Biochemist: The target is an Asp23 family protein from Pseudonocardiaceae, possibly a single domain: MAPPARPTDHPPDRLSATADAVGAAVLGHPAVVRLDGGAFGTVATHLPGRRVVGVQLGGPGDTVTVSVVLALGAAIPEVGDQLRERVRAVAGPVPVDVHVNDVEPLPVESPPTEPVPVRAPPREPP

The starting design is a 64-residue minibinder: SRVIEITDTFTVKPKHPPKLAELYIKQGIEYYRKKYGDNIEITLDRVKYPDGTQIIKMIVKVYQ

Co-folded model of the target and the binder:
Amino acid sequence: MAPPARPTDHPPDRLSATADAVGAAVLGHPAVVRLDGGAFGTVATHLPGRRVVGVQLGGPGDTVTVSVVLALGAAIPEVGDQLRERVRAVAGPVPVDVHVNDVEPLPVESPPTEPVPVRAPPREPP
Amino acid sequence: SRVIEITDTFTVKPKHPPKLAELYIKQGIEYYRKKYGDNIEITLDRVKYPDGTQIIKMIVKVYQ
Repeated sequence: MAPPARPTDHPPDRLSATADAVGAAVLGHPAVVRLDGGAFGTVATHLPGRRVVGVQLGGPGDTVTVSVVLALGAAIPEVGDQLRERVRAVAGPVPVDVHVNDVEPLPVESPPTEPVPVRAPPREPP
Repeated sequence: SRVIEITDTFTVKPKHPPKLAELYIKQGIEYYRKKYGDNIEITLDRVKYPDGTQIIKMIVKVYQ
């Protein structure tokens, strides 16, 4: 259960713990390639010295927004519902907005772009 | 509990075929109608940017 957030990085920092837990829950979904800051880079939780990209917590009880890159071919509305369930399991019974900011093909065959040098997990796509 | 509102937002970028937007819209409409039946209202809000990016918000109201 996510505790109330504090405005600064405070032990125990409930904002930080909730943002990290939401991010982990979202990243655990097999169709999620990564979290992403949204079309304008604005979806994030800002913490001292860092930010959790792709997770925007509102005030208590307010909408949580998650922004993701999904695997191309994912059933976007079904995945969105599954992500909402995962987020509410961590953050409580709040509205959850899901942004799919990009899709990437899962290259079982030749991809349209080369693999990026970023260390993507070397897992077979579904 | 009287009305549930679901919002999905998706972005289609210039690197993607334009048909991708229509595909995802069709998928969403089919999914929510199958899941909730006919007692829903689906609204689309589309914004096109000069670089070819489209942001599409699907708002689904489920009436109980």

Where does it sit?

Structural biologist: Its first strand pairs with the target strand around Val98 and Val100. Its helix covers target Ile76, Pro77 and Asp81, and a loop reaches target Asp102. All structures and binding outcomes here are computational predictions, not measurements.

Biochemist: Throughout, swapped residues are the binder's and their partners the target's. What about Leu20Phe, Tyr31Arg, Tyr49Ile and Ile55Val?

Structural biologist: Leu20 grazes Val103, Tyr31 lies against Pro77, Glu78 and Asp81, and the other two meet target Phe40. Predicted binding is greatly reduced. Arg31 gains a salt bridge to Asp81 but leaves Glu78; the others keep their partners, so contacts hardly explain the drop.

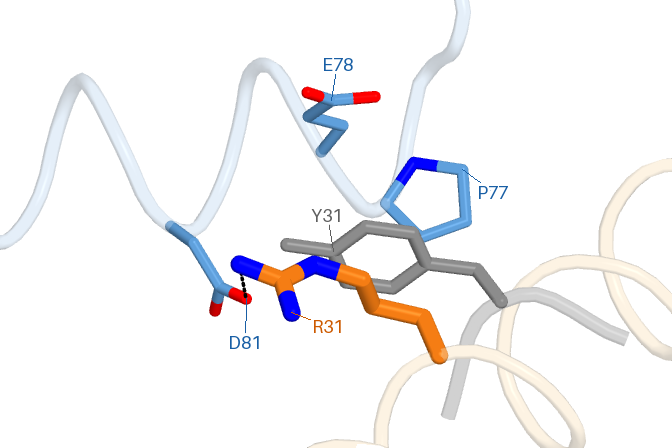
Tyr31Arg near Pro77, Glu78 and Asp81, with the old side chain gray, the new orange and target residues blue. The close-ups each come from a single predicted structure, whose polar contacts are dashed; the description keeps to bonds found in a majority of the models.

Biochemist: And Lys15Phe, Leu20Val, Tyr24Asn and Tyr31Glu?

Structural biologist: Lys15 pairs with Asp102, and Tyr24 covers Ile76 and Val103. This candidate is computed to be strongly unfavorable, with no reliable placement. Glu31 may be repelled by the target's acidic helix.

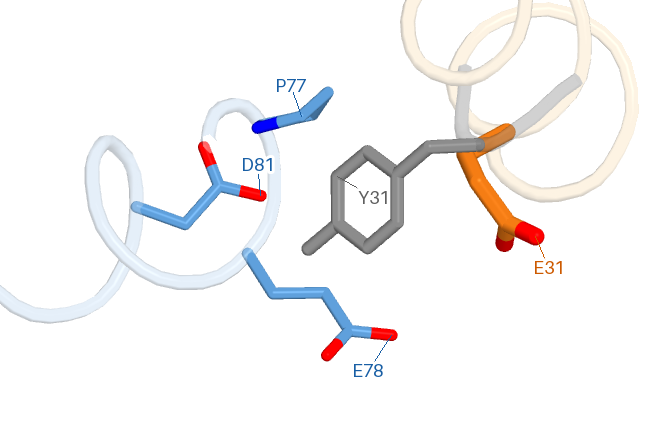
Tyr31Glu near target Pro77, Glu78 and Asp81.

Biochemist: What of Thr9Tyr, Lys13Glu, Leu20Lys and Tyr31Arg?

Structural biologist: Thr9 makes backbone hydrogen bonds to Val98 and Val100, and Lys13 pairs with Asp102. Predicted binding falls sharply, and the pose is uncertain. Reversing the charge facing Asp102 plausibly contributes.

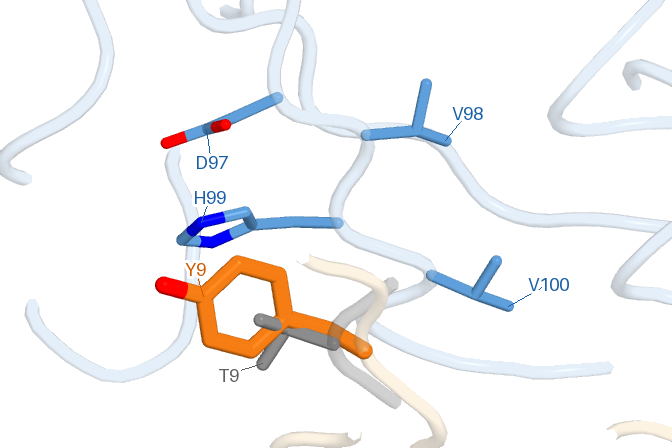
Thr9Tyr overlaid on the earlier pose, beside target Asp97 through Val100.

Biochemist: How about Thr7Ile, His16Asn, Tyr31Ile and Tyr32Lys?

Structural biologist: Thr7's backbone and Tyr32 hydrogen-bond to Arg84, His16 to Asp102, and Tyr31 to Asp81. Predicted binding is greatly improved, making this the incumbent, the base for further swaps. Ile7 keeps the backbone bond, Asn16 makes little contact, and Ile31 rests on Pro77 and Glu78. Lys32 forms a salt bridge with Asp81, though near positive Arg84. Binder Phe10 gains packing against Ile76 and Val100. Better nonpolar contact may help, but no swap is isolated.

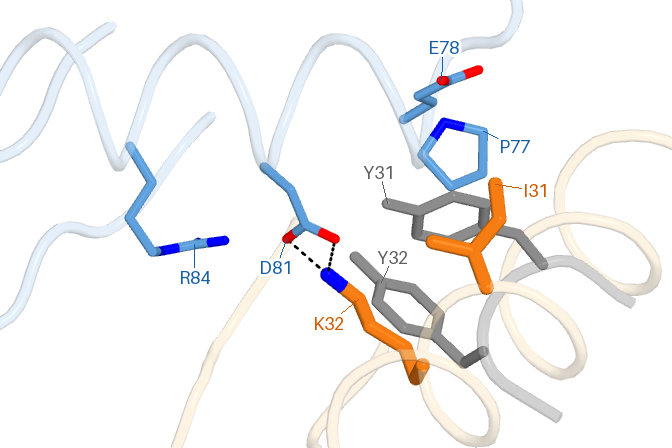
Tyr31Ile and Tyr32Lys near target Pro77, Glu78, Asp81 and Arg84.

Biochemist: From there, Asp8Tyr, Lys13Arg, Lys15Arg and Leu20Phe?

Structural biologist: Asp8 pairs with Arg84, and both lysines with Asp102. The set is computed to be very unfavorable. The arginines retain their salt bridges, while Tyr8 hydrogen-bonds to Asp81 and Arg84, perhaps a poor substitute for a charge pair.

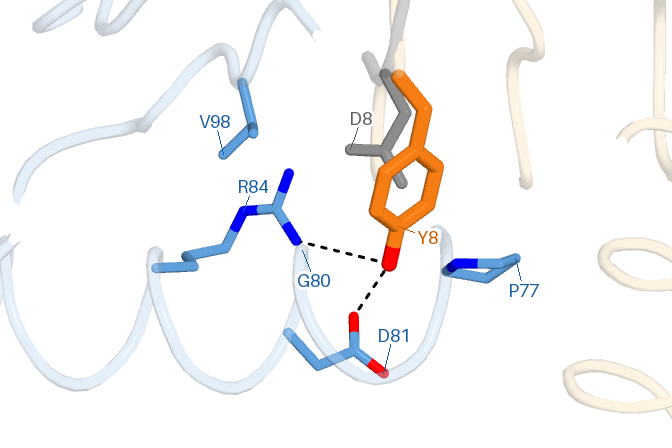
Asp8Tyr near target Gly80, Asp81 and Arg84.

Biochemist: And Phe10Ile, Lys15Tyr, Gln27Ile and Ile31Asn?

Structural biologist: Phe10 touches Ile76, Val100 and Val103; Gln27 and Ile31 meet Pro77. Predicted binding is reduced. Ile10 reaches only Val100, and Tyr15 trades the Asp102 salt bridge for a hydrogen bond. Those losses may outweigh Asn31's new bond to Asp81.

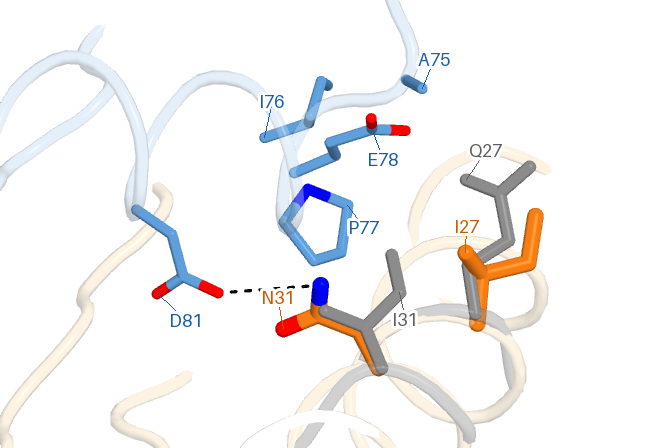
Ile31Asn and Gln27Ile near target Pro77, Glu78 and Asp81.

Biochemist: What about Arg2Asn, Phe10Leu, Tyr24Phe and Lys26Arg?

Structural biologist: Arg2 and Lys26 lack steady partners; Tyr24 now meets Pro77 and, like Phe10, Ile76. This is computed to be favorable and becomes the incumbent. Leu10 contacts Ile76 and Val100, and Phe24 keeps both partners. Binder Leu20 settles against Val103, and Asn16 bonds to Asp102. Slightly smaller nonpolar side chains may let their neighbors seat better.

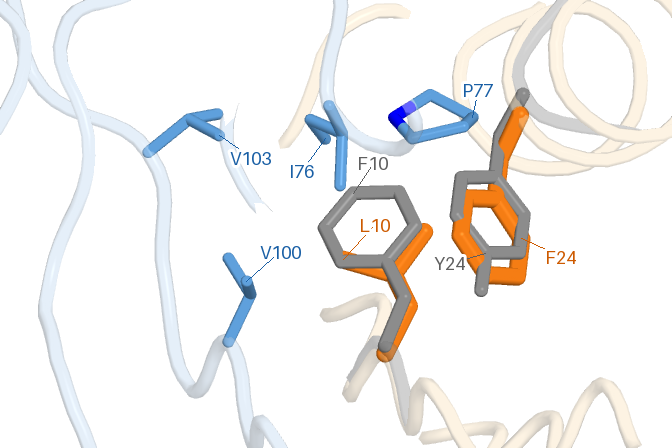
Phe10Leu and Tyr24Phe near target Ile76, Pro77, Val100 and Val103.

Biochemist: Then Lys13Leu, Lys15Ser, Phe24Tyr and Lys32Arg?

Structural biologist: The loop lysines pair with Asp102, while Lys32 engages Asp81 and Pro77's backbone. Predicted binding is reduced. Arg32 still pairs with Asp81, but both Asp102 salt bridges vanish, a likely cost.

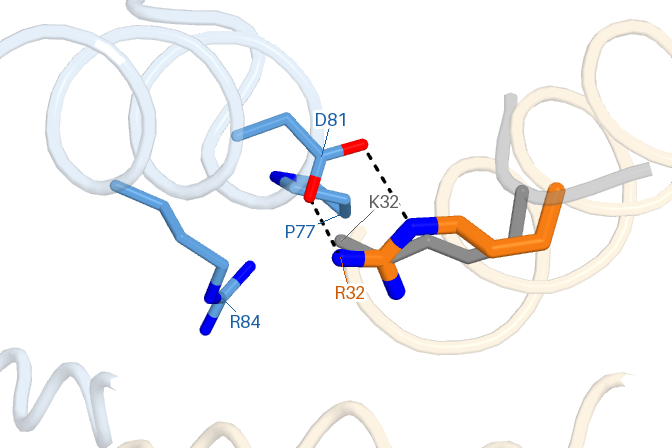
Lys32Arg near target Pro77, Asp81 and Arg84.

Biochemist: And Leu23Asn, Ile31Tyr, Lys32Tyr and Ile59Thr?

Structural biologist: Only Ile31 and Lys32 have steady contacts, on the target helix. Predicted binding is essentially unchanged, so the incumbent stays. Tyr31 hydrogen-bonds to Asp81 and Tyr32 to Arg84. Since these restore starting residues, their earlier replacement may not be what drives the large gain.

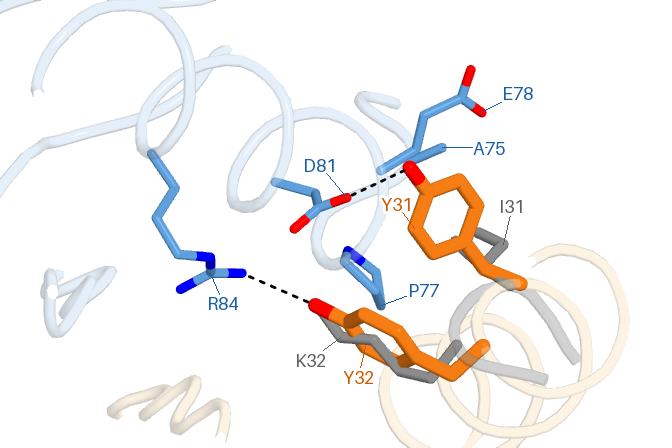
Ile31Tyr and Lys32Tyr near target Glu78, Asp81 and Arg84.

Biochemist: What of Asp8Tyr, Lys13Thr, Lys15Arg and Phe24Leu?

Structural biologist: The first three positions hold salt bridges, and Phe24 covers Ile76 and Pro77. Predicted binding is much reduced, without a dependable pose. Removing charges that face Arg84 and Asp102 could contribute.

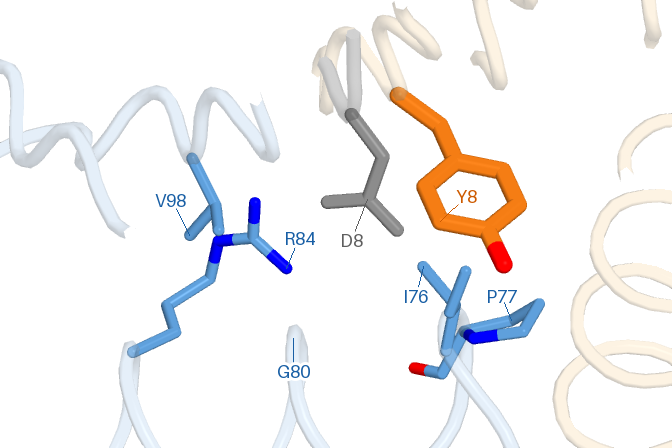
Asp8Tyr overlaid on the earlier pose, near target Gly80 and Arg84.

Biochemist: How about Leu10Tyr, Phe24Tyr, Lys32Arg and Tyr49Glu?

Structural biologist: Leu10 and Phe24 share Ile76, Lys32 holds Asp81, and Tyr49 brushes target Phe40. The result is computed to be strongly unfavorable. Tyr10 keeps its partners, but Tyr24 loses Pro77 and binder Leu20 loses Val103. Added hydroxyls may suit this nonpolar patch poorly.

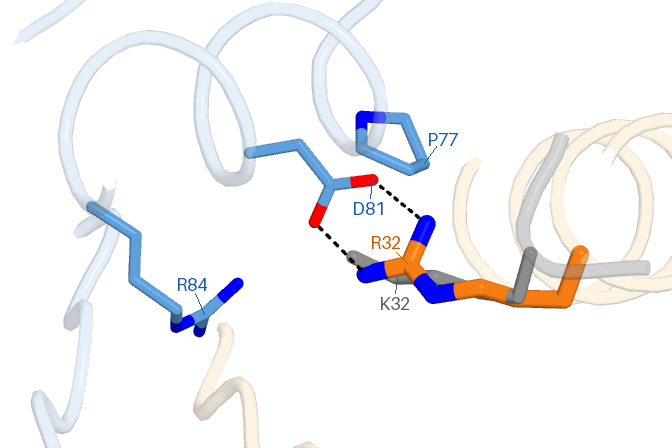
Lys32Arg beside target Pro77, Asp81 and Arg84.

Biochemist: And Asp8Ser, Leu10His, Phe24Leu and Ile31Val?

Structural biologist: Asp8 pairs with Arg84; the others cover Ile76 through Glu78, plus Val100. Predicted binding drops steeply. Ser8 offers Arg84 only a hydrogen bond, His10 leaves Ile76, Leu24 scarcely reaches it, and Val31 keeps only Pro77. Thinner packing probably matters.

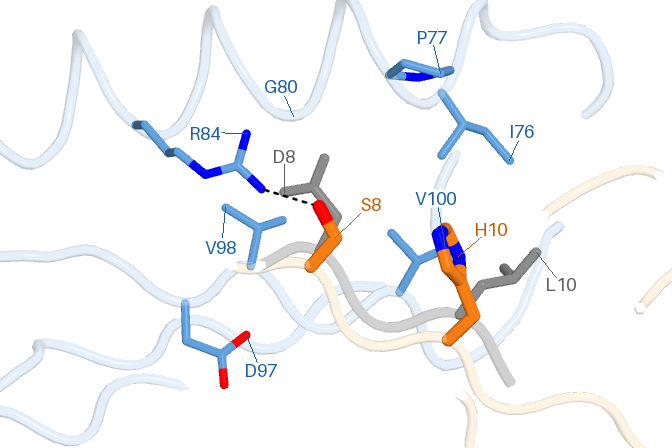
Asp8Ser and Leu10His near target Ile76, Arg84 and Val100.

Biochemist: What about Ile7Thr, Leu20Met, Ile25Pro and Lys32Tyr?

Structural biologist: Ile7 touches Asp97, Leu20 Val103 and Lys32 Asp81; Ile25 has no steady partner. Predicted binding is greatly reduced. Thr7 and Met20 preserve their contacts, while Tyr32 loses the salt bridge. Proline, lacking a backbone NH, may disrupt the binder's helix.

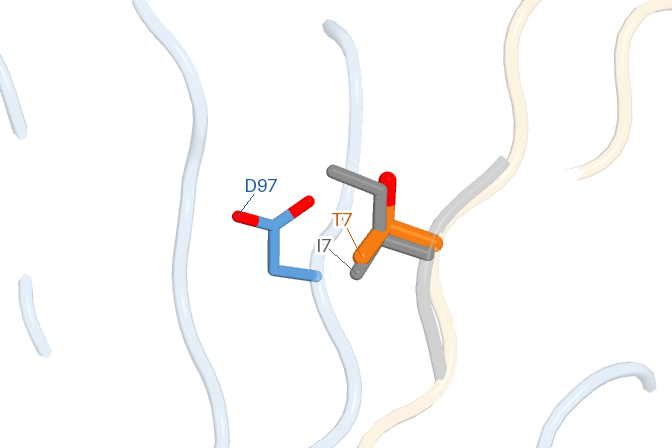
Ile7Thr beside target Asp97.

Biochemist: Then Asp8Glu, Lys13Arg, Lys35Ile and Tyr36Val?

Structural biologist: The first three pair with Arg84, Asp102 and Glu85 respectively, and Tyr36 hydrogen-bonds to Asp81. This is computed to be highly unfavorable. Glu8 and Arg13 keep their salt bridges, but Ile35 and Val36 largely disengage, suggesting that this acidic surface prefers longer, polar side chains.

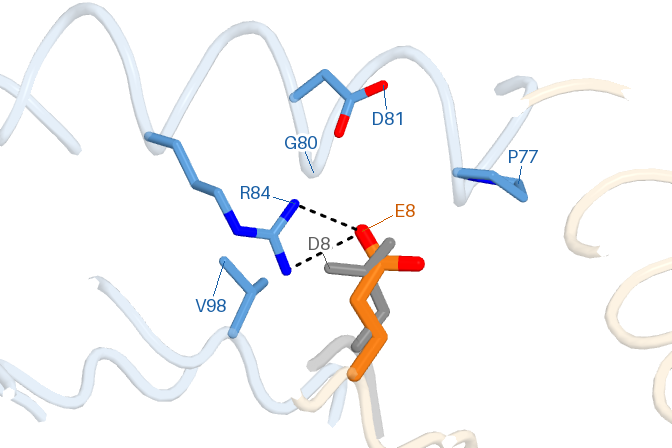
Asp8Glu near target Asp81 and Arg84.

Biochemist: And Leu10Lys, Leu20Phe, Phe24Tyr and Gly28Lys?

Structural biologist: The first three cover the nonpolar patch, and Gly28 skims Pro77. Predicted binding is sharply reduced, and the binder shifts. Lys10 has no steady partner, Phe20 and Tyr24 meet Leu72, and Lys28 pairs with Asp102. The original arrangement probably accommodates these lysines poorly.

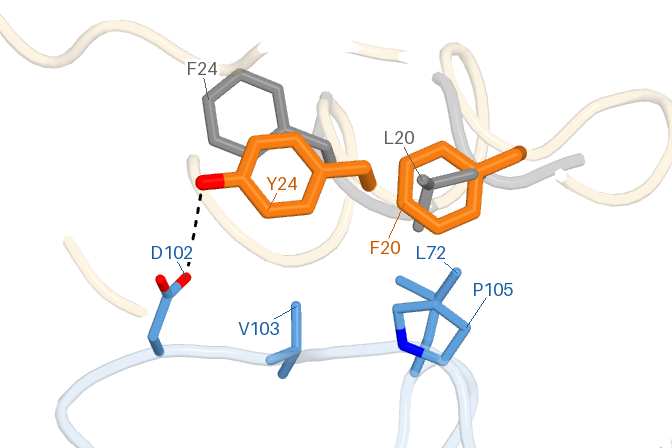
Phe24Tyr and Leu20Phe near target Leu72, Asp102, Val103 and Pro105, with the old binder overlaid on the new pose.

Biochemist: What of Asn16His, Gln27Tyr, Lys32Tyr and Gln54Arg?

Structural biologist: Asn16 bonds to Asp102, Gln27 touches Ala75 and Pro77, Lys32 holds Asp81, and Gln54 lacks steady contact. The candidate is computed to be very unfavorable. His16 gains Val103 as binder Leu20 loses it, Tyr27 leaves Ala75, and Tyr32 bonds to Arg84. The contacts offer no clear cause.

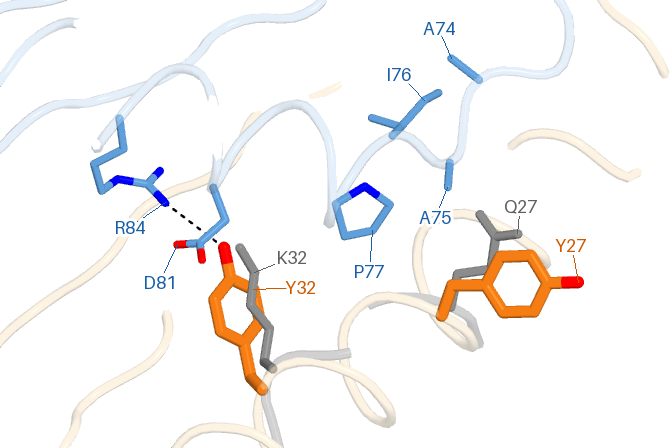
Lys32Tyr and Gln27Tyr near target Ala75, Pro77, Asp81 and Arg84.

Biochemist: How about Thr9Asp, Leu20Val, Lys35Glu and Tyr36Phe?

Structural biologist: Thr9 pairs with the target strand; the others meet Val103, Glu85 and Asp81. Predicted binding is far lower, with no trustworthy pose. Aspartate suits strands poorly, and Glu35 may repel Glu85.

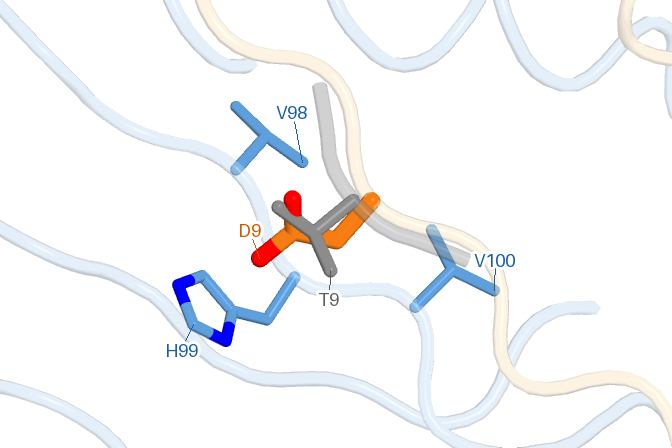
Thr9Asp overlaid on the earlier pose, beside target Val98, His99 and Val100.

Biochemist: And Ile7Thr, Leu20Met, Arg26Lys and Ile31Tyr?

Structural biologist: Arg26 has no steady partner; the others touch Asp97, Val103, Pro77 and Glu78. Predicted binding is reduced. Those contacts persist and Tyr31 adds Asp81, but binder Leu10 loses Ile76 and Gln27 loses Ala75 and Pro77, suggesting poorer seating.

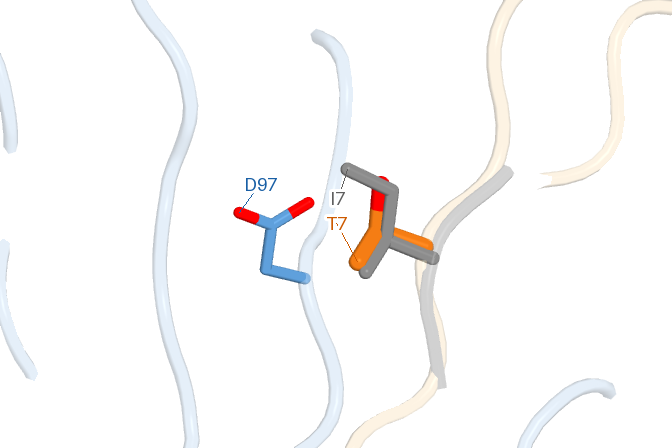
Ile7Thr next to target Asp97.

Biochemist: What about Leu10Gly, Leu20Ile, Gln27Val and Gly28Ile?

Structural biologist: The leucines cover Ile76, Val100 and Val103; Gln27 and Gly28 face Pro77. This is computed to be strongly unfavorable, leaving the placement unresolved. Gly10 removes a packing side chain, and Ile28 may crowd Pro77.

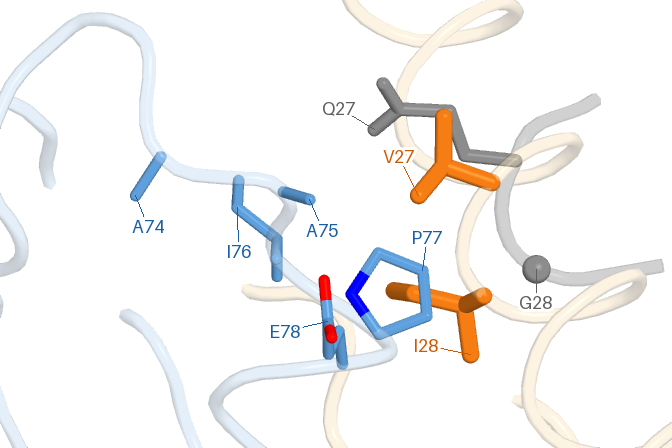
Gln27Val and Gly28Ile overlaid on the earlier pose, near target Ala74 through Glu78.

Biochemist: Which design is best overall?

Structural biologist: The incumbent carrying Thr7Ile, His16Asn, Tyr31Ile and Tyr32Lys, plus Arg2Asn, Phe10Leu, Tyr24Phe and Lys26Arg. Its interface is confidently modelled, and predicted binding is greatly improved over the start: SNVIEIIDTLTVKPKNPPKLAELFIRQGIEIKRKKYGDNIEITLDRVKYPDGTQIIKMIVKVYQ

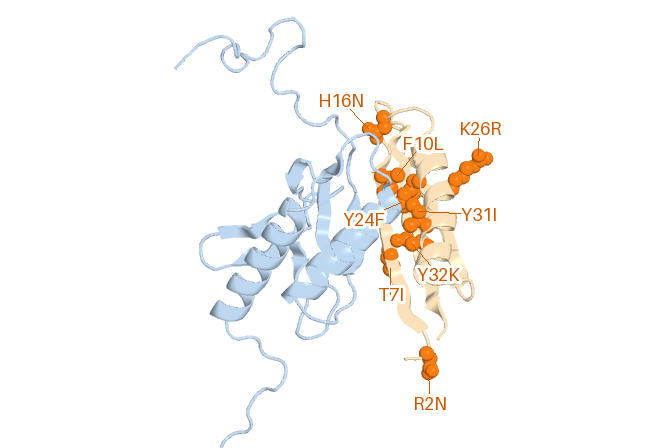
The final complex, with the target pale blue, the binder pale orange and side chains differing from the start as orange spheres.

Biochemist: So what does this target want?

Structural biologist: The predictions favor a binder strand whose positions 7, 9 and 11 pair with the target backbone at Val98 and Val100. They favor nonpolar Leu10, Leu20 and Phe24 over target Ile76, Pro77, Val100 and Val103, with little bulk at position 28. Around that core, Asp8 complements target Arg84; Lys13, Lys15 and Asn16 engage target Asp102; and Lys35 and Tyr36 meet target Glu85 and Asp81. Positions 31 and 32 appear to accept either isoleucine and lysine or two tyrosines.

The swaps come in groups, so individual preferences remain inferences. Still, the predictions argue against polar side chains in the core, acids facing the target's acids, stripping the loop's positive charges, and proline within the helix.